Designing a minibinder against a Magnetobacterium STAS protein

Our target is the sulfate transporter/antisigma-factor antagonist STAS from Magnetobacterium.

Target sequence: MLVNMERNKTMHRLTVDGEMTIVNAVELKKVFVDSLEGCSEVEVDLSRVSEFDSAGFQLLLALKLATQKQNKGFRVTAHSPSTTQALKLYNMKGEF

Starting binder sequence: DDDMSEEELLKEILKYAKKYFKDGDPKILEKLAELLAKYLKKNGLDTKFAEIFVKLLMIDFKKDPKKIEDRIKLFASQLKQ

This is the structural model for those sequences.
Amino acid sequence: MLVNMERNKTMHRLTVDGEMTIVNAVELKKVFVDSLEGCSEVEVDLSRVSEFDSAGFQLLLALKLATQKQNKGFRVTAHSPSTTQALKLYNMKGEF
Amino acid sequence: DDDMSEEELLKEILKYAKKYFKDGDPKILEKLAELLAKYLKKNGLDTKFAEIFVKLLMIDFKKDPKKIEDRIKLFASQLKQ
């Protein structure tokens, strides 16, 4: 799993390439927590996510809630087939 | 149940998760889902997200029961941020 963070002034953009699952959750959490520092907006690109489970969902939700608590913007800019299918199955597509 | 602290809820969740992993009893799974929902609610997640999150966890428990403790630890660590 590879996560790239681009910083554009006050916006941080995360691109996740690979699995968003319990296997990678600790590493992914660290990157998500770090992304909140020094920004007013966080954008997440999920278009390259190959696998997505409840741990991945939990981390994404936690990031969204953290941005709300800090009065920051949050947006998912793109999805992959795996994230689309999972969120549709969970009836959560409108939340991300 | 309702008087349980966040820490006590986490202990019960871990206890019931381990029991479910060993026994596979659906009544244990039902209790585990109830405890998880309470734990999420105490940490500011509304009932909609808590209920959905518990359902997702139950699906993943069935797929890969060996990871049940890791999933609960991840859940607990996010609530302490």

Nothing here is measured in the laboratory: all structures and binding effects are computational predictions.

Design 1. We begin with Leu79Phe, in the binder's fourth helix, and the predicted consequence for complex formation is a large gain. The starting binder has no reliable placement on the target, yet Phe79 makes no lasting contact here, so the contacts do not explain the gain. This design becomes the running best.

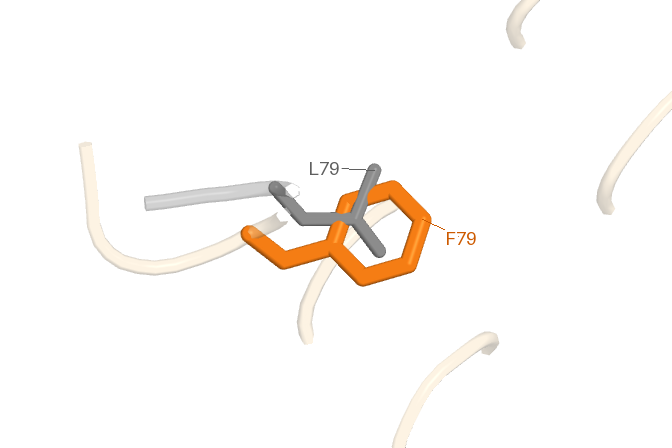
Leu79Phe, with no target residue near enough to draw; in the close-ups, old side chains are gray, new ones orange and target residues blue. The close-ups each come from a single predicted structure, whose polar contacts are dashed; the text counts only contacts that most of the models share.

Design 2. With Leu57Ile installed in the third helix, we expect a far inferior binder. Leu57 rests against the target's Ser54, whereas the variant finds no convincing binding position. Isoleucine branches closer to the backbone, which may spoil a snug fit. We keep leucine.

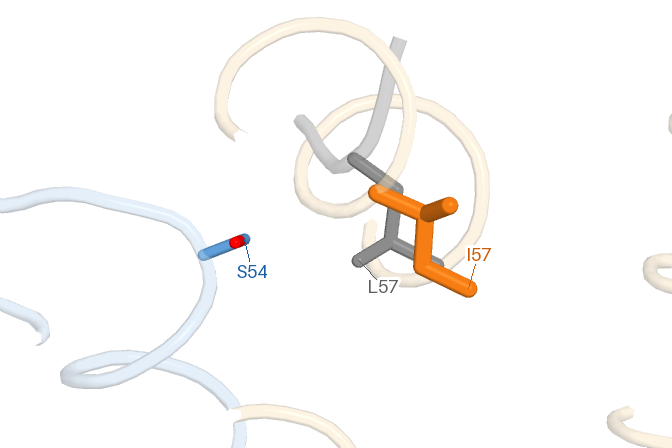
Leu57Ile laid onto the earlier design's pose, beside target Ser54.

Design 3. Next we pair Ile52Ala, in the third helix, with Phe75Thr, in the fourth, and predicted binding is much stronger than that of the running best. Ile52 lies against target Phe57, Tyr90 and Met92; alanine keeps only Met92. Phe75 merely grazes target Gln58, while threonine hydrogen-bonds to it. The binder's Leu45, Lys55 and Gln78 pick up target Leu61, Tyr90 and Ala62, respectively, and Gln78 leaves target Lys29. Smaller side chains may let the helices settle better, although we cannot divide the credit. Both substitutions go forward.

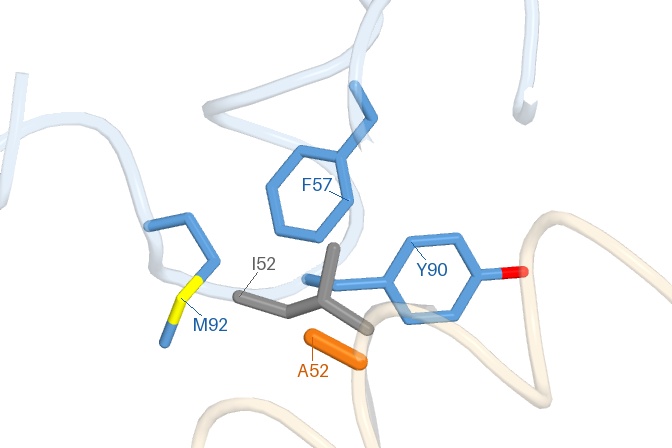
Ile52Ala with target Phe57, Tyr90 and Met92.

Design 4. Phe49Asn and Leu56Trp, both in the third helix, bring a large predicted loss. Phe49 covers target Leu61, Met92 and Glu95, but the small, polar asparagine reaches only Leu61. Tryptophan retains the contacts of Leu56 with target Ser54, Phe57 and Tyr90, and adds Phe52, Asp53, Ala86 and Leu87. Touching more is evidently not enough: the lost aromatic cover, crowding by tryptophan, or both could be responsible. Neither substitution stays.

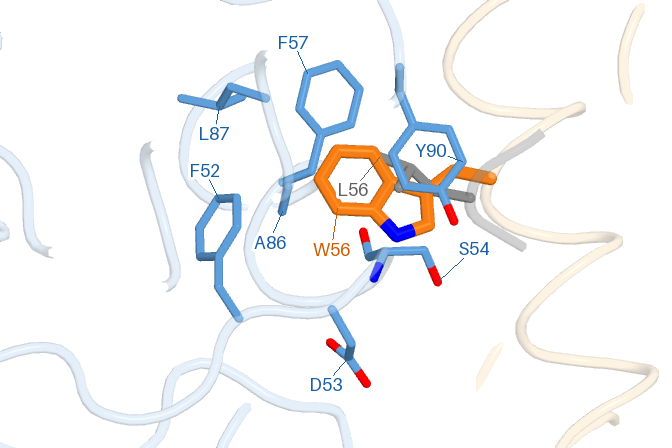
Leu56Trp among target Phe52, Asp53, Ser54, Phe57, Ala86, Leu87 and Tyr90.

Design 5. With Ala52Ser and Arg71Leu, the modelled binder is much poorer. Serine keeps target Met92 and adds a hydrogen bond to the backbone of target Tyr90. In the fourth helix, Arg71 packs against target Ile22, forms a salt bridge with Asp53 and hydrogen-bonds to Ser54. Leucine touches Ile22 and Ala55 but can make neither polar link. Losing those links is a plausible cost, though serine may contribute too. We drop both.

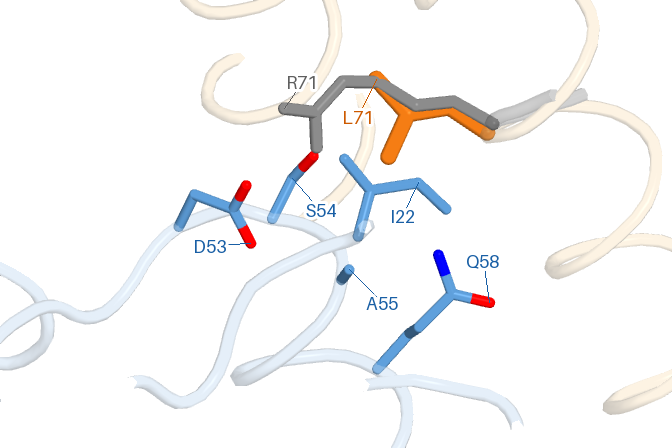
Arg71Leu with target Ile22, Asp53, Ser54, Ala55 and Gln58.

Design 6. For Ala52Leu with Asp60Gly, computed binding is far weaker than that of the running best, and no dependable pose emerges. Asp60, in the third helix, ordinarily hydrogen-bonds to target Ser54, including its backbone. Glycine removes that side chain and tends to loosen helices, while leucine may crowd the spot beside target Met92. Either could do the damage, and neither is retained.

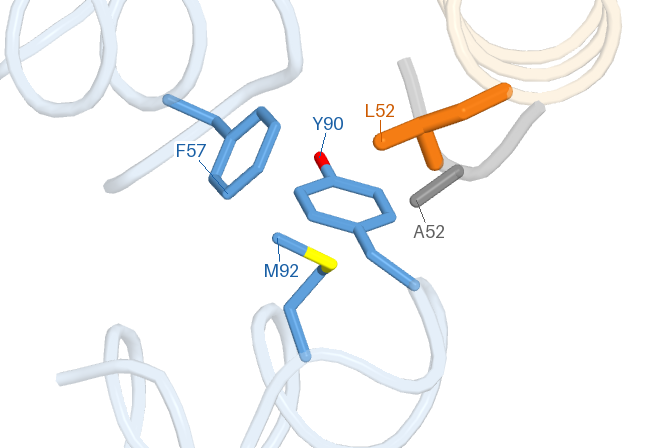
Ala52Leu with target Phe57, Tyr90 and Met92.

Design 7. Now we take Ala52Ser alone, and the prediction is a large loss. Serine still touches target Met92, this time without a hydrogen bond to target Tyr90. A hydroxyl is probably unwelcome in these hydrophobic surroundings, and serine also favors helices less than alanine does. This means we cannot blame design 5 on Arg71Leu alone. Alanine stays.

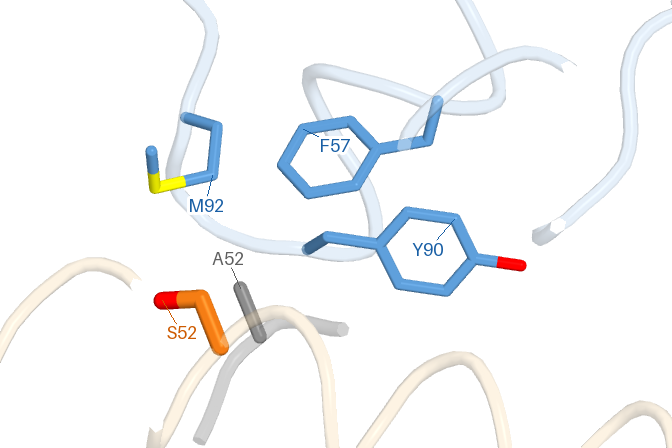
Ala52Ser with target Phe57, Tyr90 and Met92.

Design 8. With Asp23Thr in the first helix, we expect a roughly equivalent binder. Neither side chain has a steady partner on the target, so removing this charge seems to matter little. The running best is unchanged.

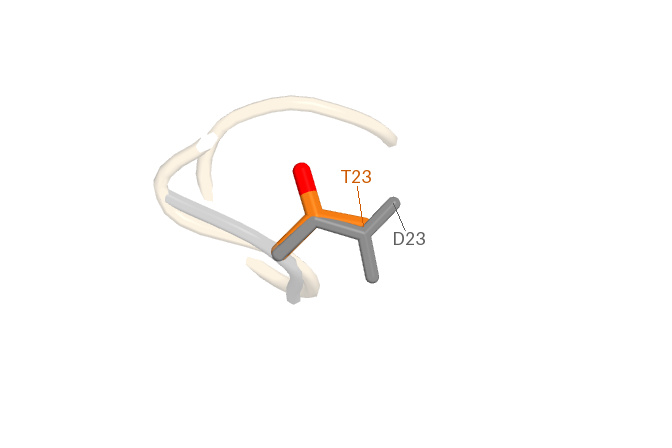
Asp23Thr, with no target residue close enough to show.

Design 9. The Lys55Met variant, altered in the third helix, has predicted binding on par with that of the running best. Both side chains lie against target Tyr90. This suggests that the contact relies on a long, flexible chain, with little need for the positive charge. We stay with lysine.

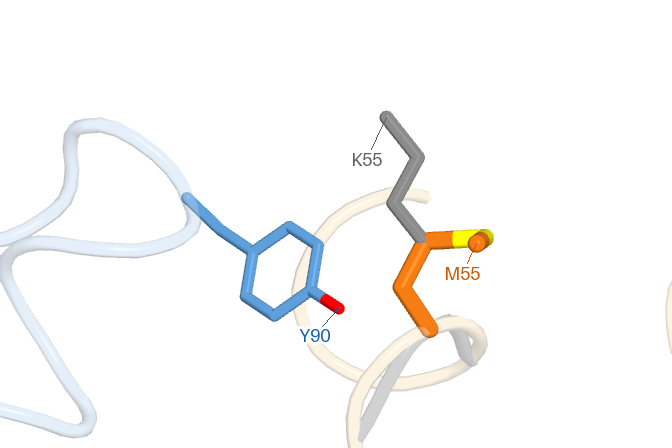
Lys55Met beside target Tyr90.

Design 10. Lys48Phe, early in the third helix, yields a large computed loss. Lys48 forms a salt bridge with target Glu95, and with phenylalanine the binder no longer docks convincingly. An uncharged ring cannot replace that pairing, and its bulk may interfere as well. Lysine remains.

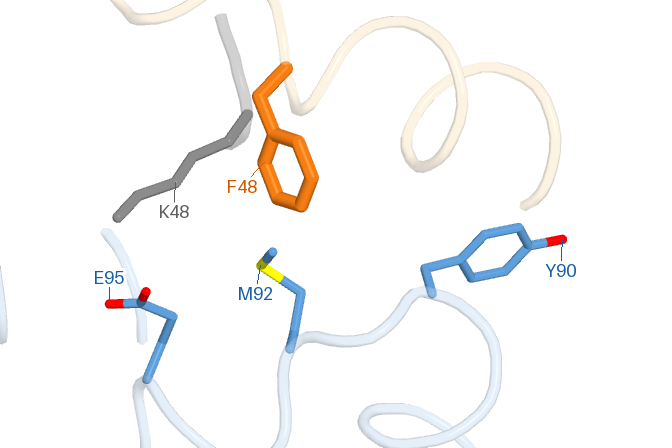
Lys48Phe laid onto the earlier design's pose, with target Tyr90, Met92 and Glu95.

Design 11. With Phe49Ile and Phe79Ile together, the binder is predicted to be far inferior. Ile49 still meets target Leu61 and Met92 but no longer Glu95, and the neighboring Lys48 loses its salt bridge to that glutamate. Phe79, which in the running best leans on target Gln58, gives way to an isoleucine with no lasting contact. Hydrophobicity alone seems insufficient at one or both positions, so we keep both rings.

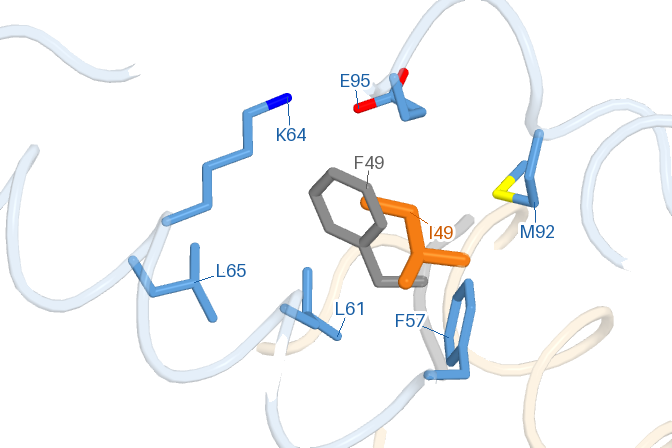
Phe49Ile with target Phe57, Leu61, Lys64, Leu65, Met92 and Glu95.

Design 12. We turn to Arg71Ala, whose modelled binding is much weaker than that of the running best. Alanine only brushes target Ile22 and Gln58, and the polar links to target Asp53 and Ser54 disappear. The backbone hydrogen bond to Gln58 also shifts from binder Leu74 to Thr75, as it does in design 5. With only one substitution, we can infer that the arginine matters in its own right, and we retain it.

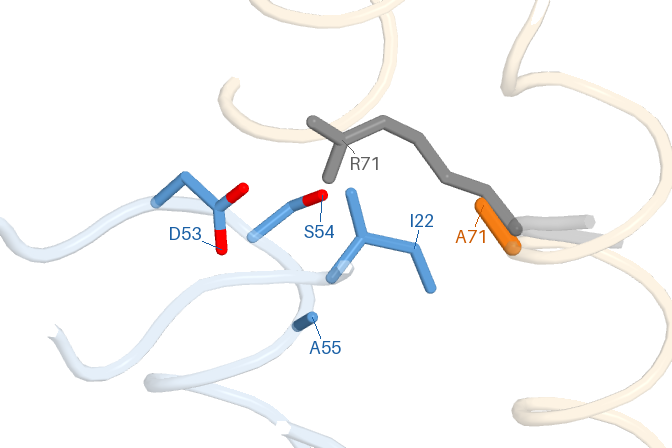
Arg71Ala with target Ile22, Asp53, Ser54 and Ala55.

Design 13. Leu56Met produces a clear predicted gain. Methionine touches the same target residues as leucine, namely Ser54, Phe57 and Tyr90, while binder Ile59 loses its contact with Tyr90. The contacts alone do not account for the improvement. Perhaps an unbranched, flexible chain fits among the aromatic rings more comfortably than leucine or the bulky tryptophan of design 4. This becomes the running best.

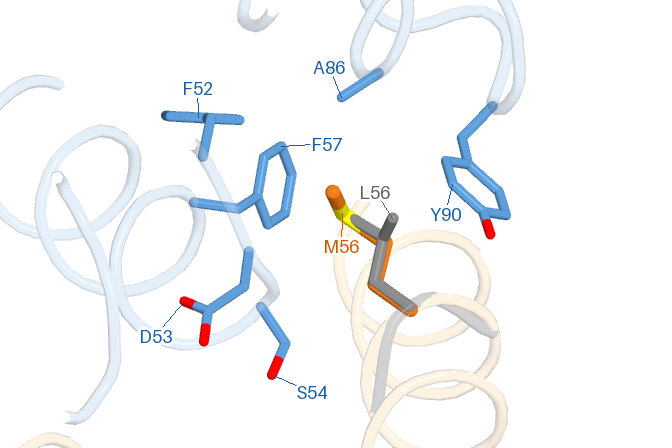
Leu56Met among target Phe52, Asp53, Ser54, Phe57, Ala86 and Tyr90.

Design 14. With Asp1Leu at the binder's amino terminus, we expect much the same binding. This loop position makes no persistent contact with the target as either residue, which fits the lack of effect. We do not carry it forward.

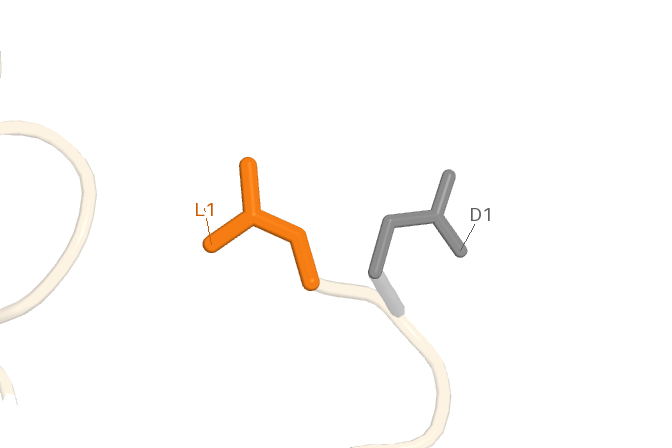
Asp1Leu, with no target residue within drawing range.

Design 15. For Leu40Tyr, in the second helix, computed binding falls far below that of the running best. Leu40 has no regular contact with the target, whereas tyrosine reaches target Leu61, and binder Lys48 now packs against target Met92 and Glu95. These additions do not explain the loss, though the larger ring might disturb the binder's own packing. Leucine stays.

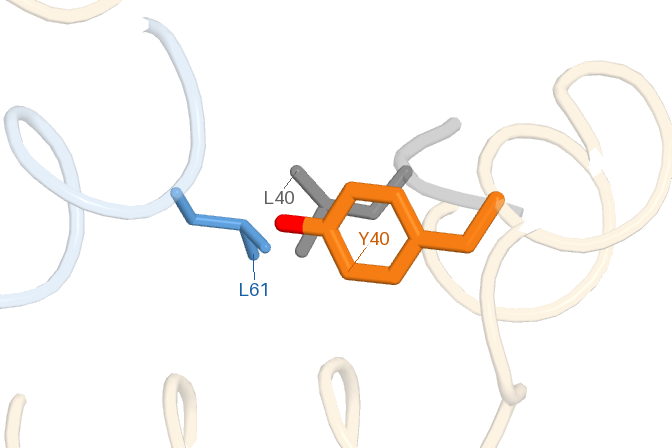
Leu40Tyr beside target Leu61, with the old binder laid onto the new pose.

Design 16. Asp60Asn results in a large predicted loss. Asp60 sits near the like-charged target Asp53, so we might think neutralizing it would help, yet the variant has no reliable pose. The likely reason is that a carboxylate accepts the hydrogen bonds from target Ser54 better than an amide does. That also fits design 6, where glycine takes its place. We keep aspartate.

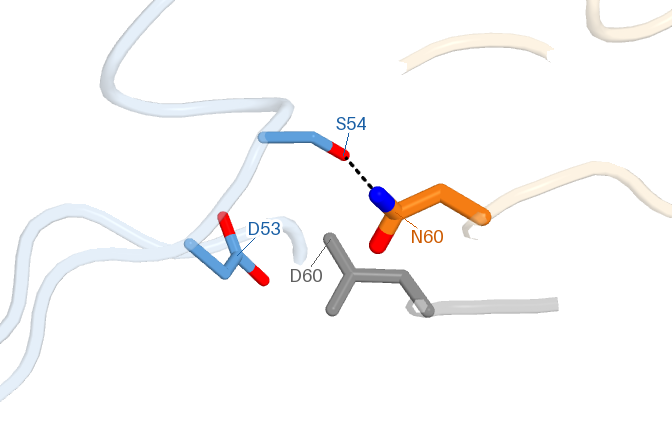
Asp60Asn with target Asp53 and Ser54.

Design 17. With Leu74Phe in the fourth helix, the modelled binder is about equivalent. Leu74 contacts target Ala25, Ala55 and Gln58, with a backbone hydrogen bond to Gln58. Phenylalanine preserves all this and extends to target Ile22, Val26, Lys29 and Leu59, but binder Gln78 and Phe79 stop packing against Gln58. The gains and losses may cancel, and the running best stands.

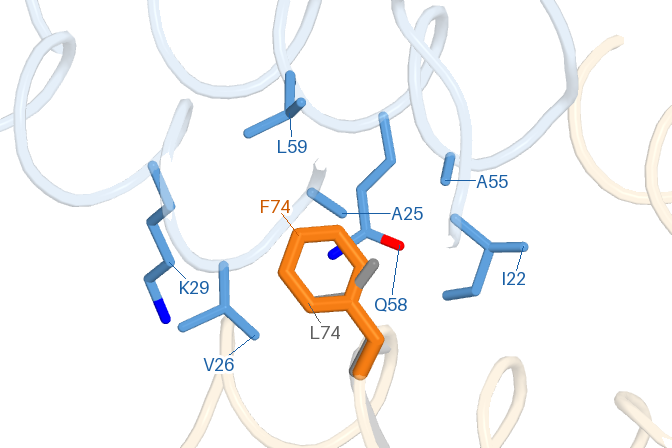
Leu74Phe among target Ile22, Ala25, Val26, Lys29, Ala55, Gln58 and Leu59.

Our best overall is design 13, which carries Ile52Ala, Leu56Met, Phe75Thr and Leu79Phe. It has a confidently modelled interface and is predicted to bind far better than the starting design.

Final binder sequence: DDDMSEEELLKEILKYAKKYFKDGDPKILEKLAELLAKYLKKNGLDTKFAEAFVKMLMIDFKKDPKKIEDRIKLTASQFKQ

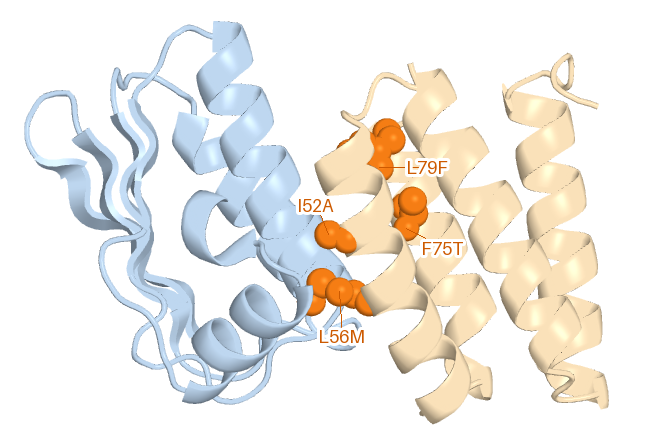
The final complex, with the target pale blue, the binder pale orange and the side chains that differ from the start as orange spheres.

So what does this target want? The predictions favor an interface carried by the binder's third and fourth helices. Against the hydrophobic patch of target Phe57, Leu61, Tyr90 and Met92, they favor a small, nonpolar alanine at binder position 52, a flexible methionine at 56 and probably an aromatic ring at 49. Binder Phe53 also lies on target Phe57, and leucine is preferred to isoleucine at binder position 57, against target Ser54.

Around that packing, they favor specific charged partners: binder Lys48 for target Glu95, Asp60 for target Ser54, and Arg71 for target Asp53 and Ser54. Target Gln58 is met by hydrogen bonds from binder Thr75, Gln78 and the backbone of Leu74, and by the ring of Phe79. Binder positions 1, 23, 55 and 74 tolerate the substitutions tried.

The predictions argue against neutralizing those charged partners, putting serine at position 52, or adding bulk simply to touch more of the target. A side chain that fits its site tends to count for more than one that reaches farther.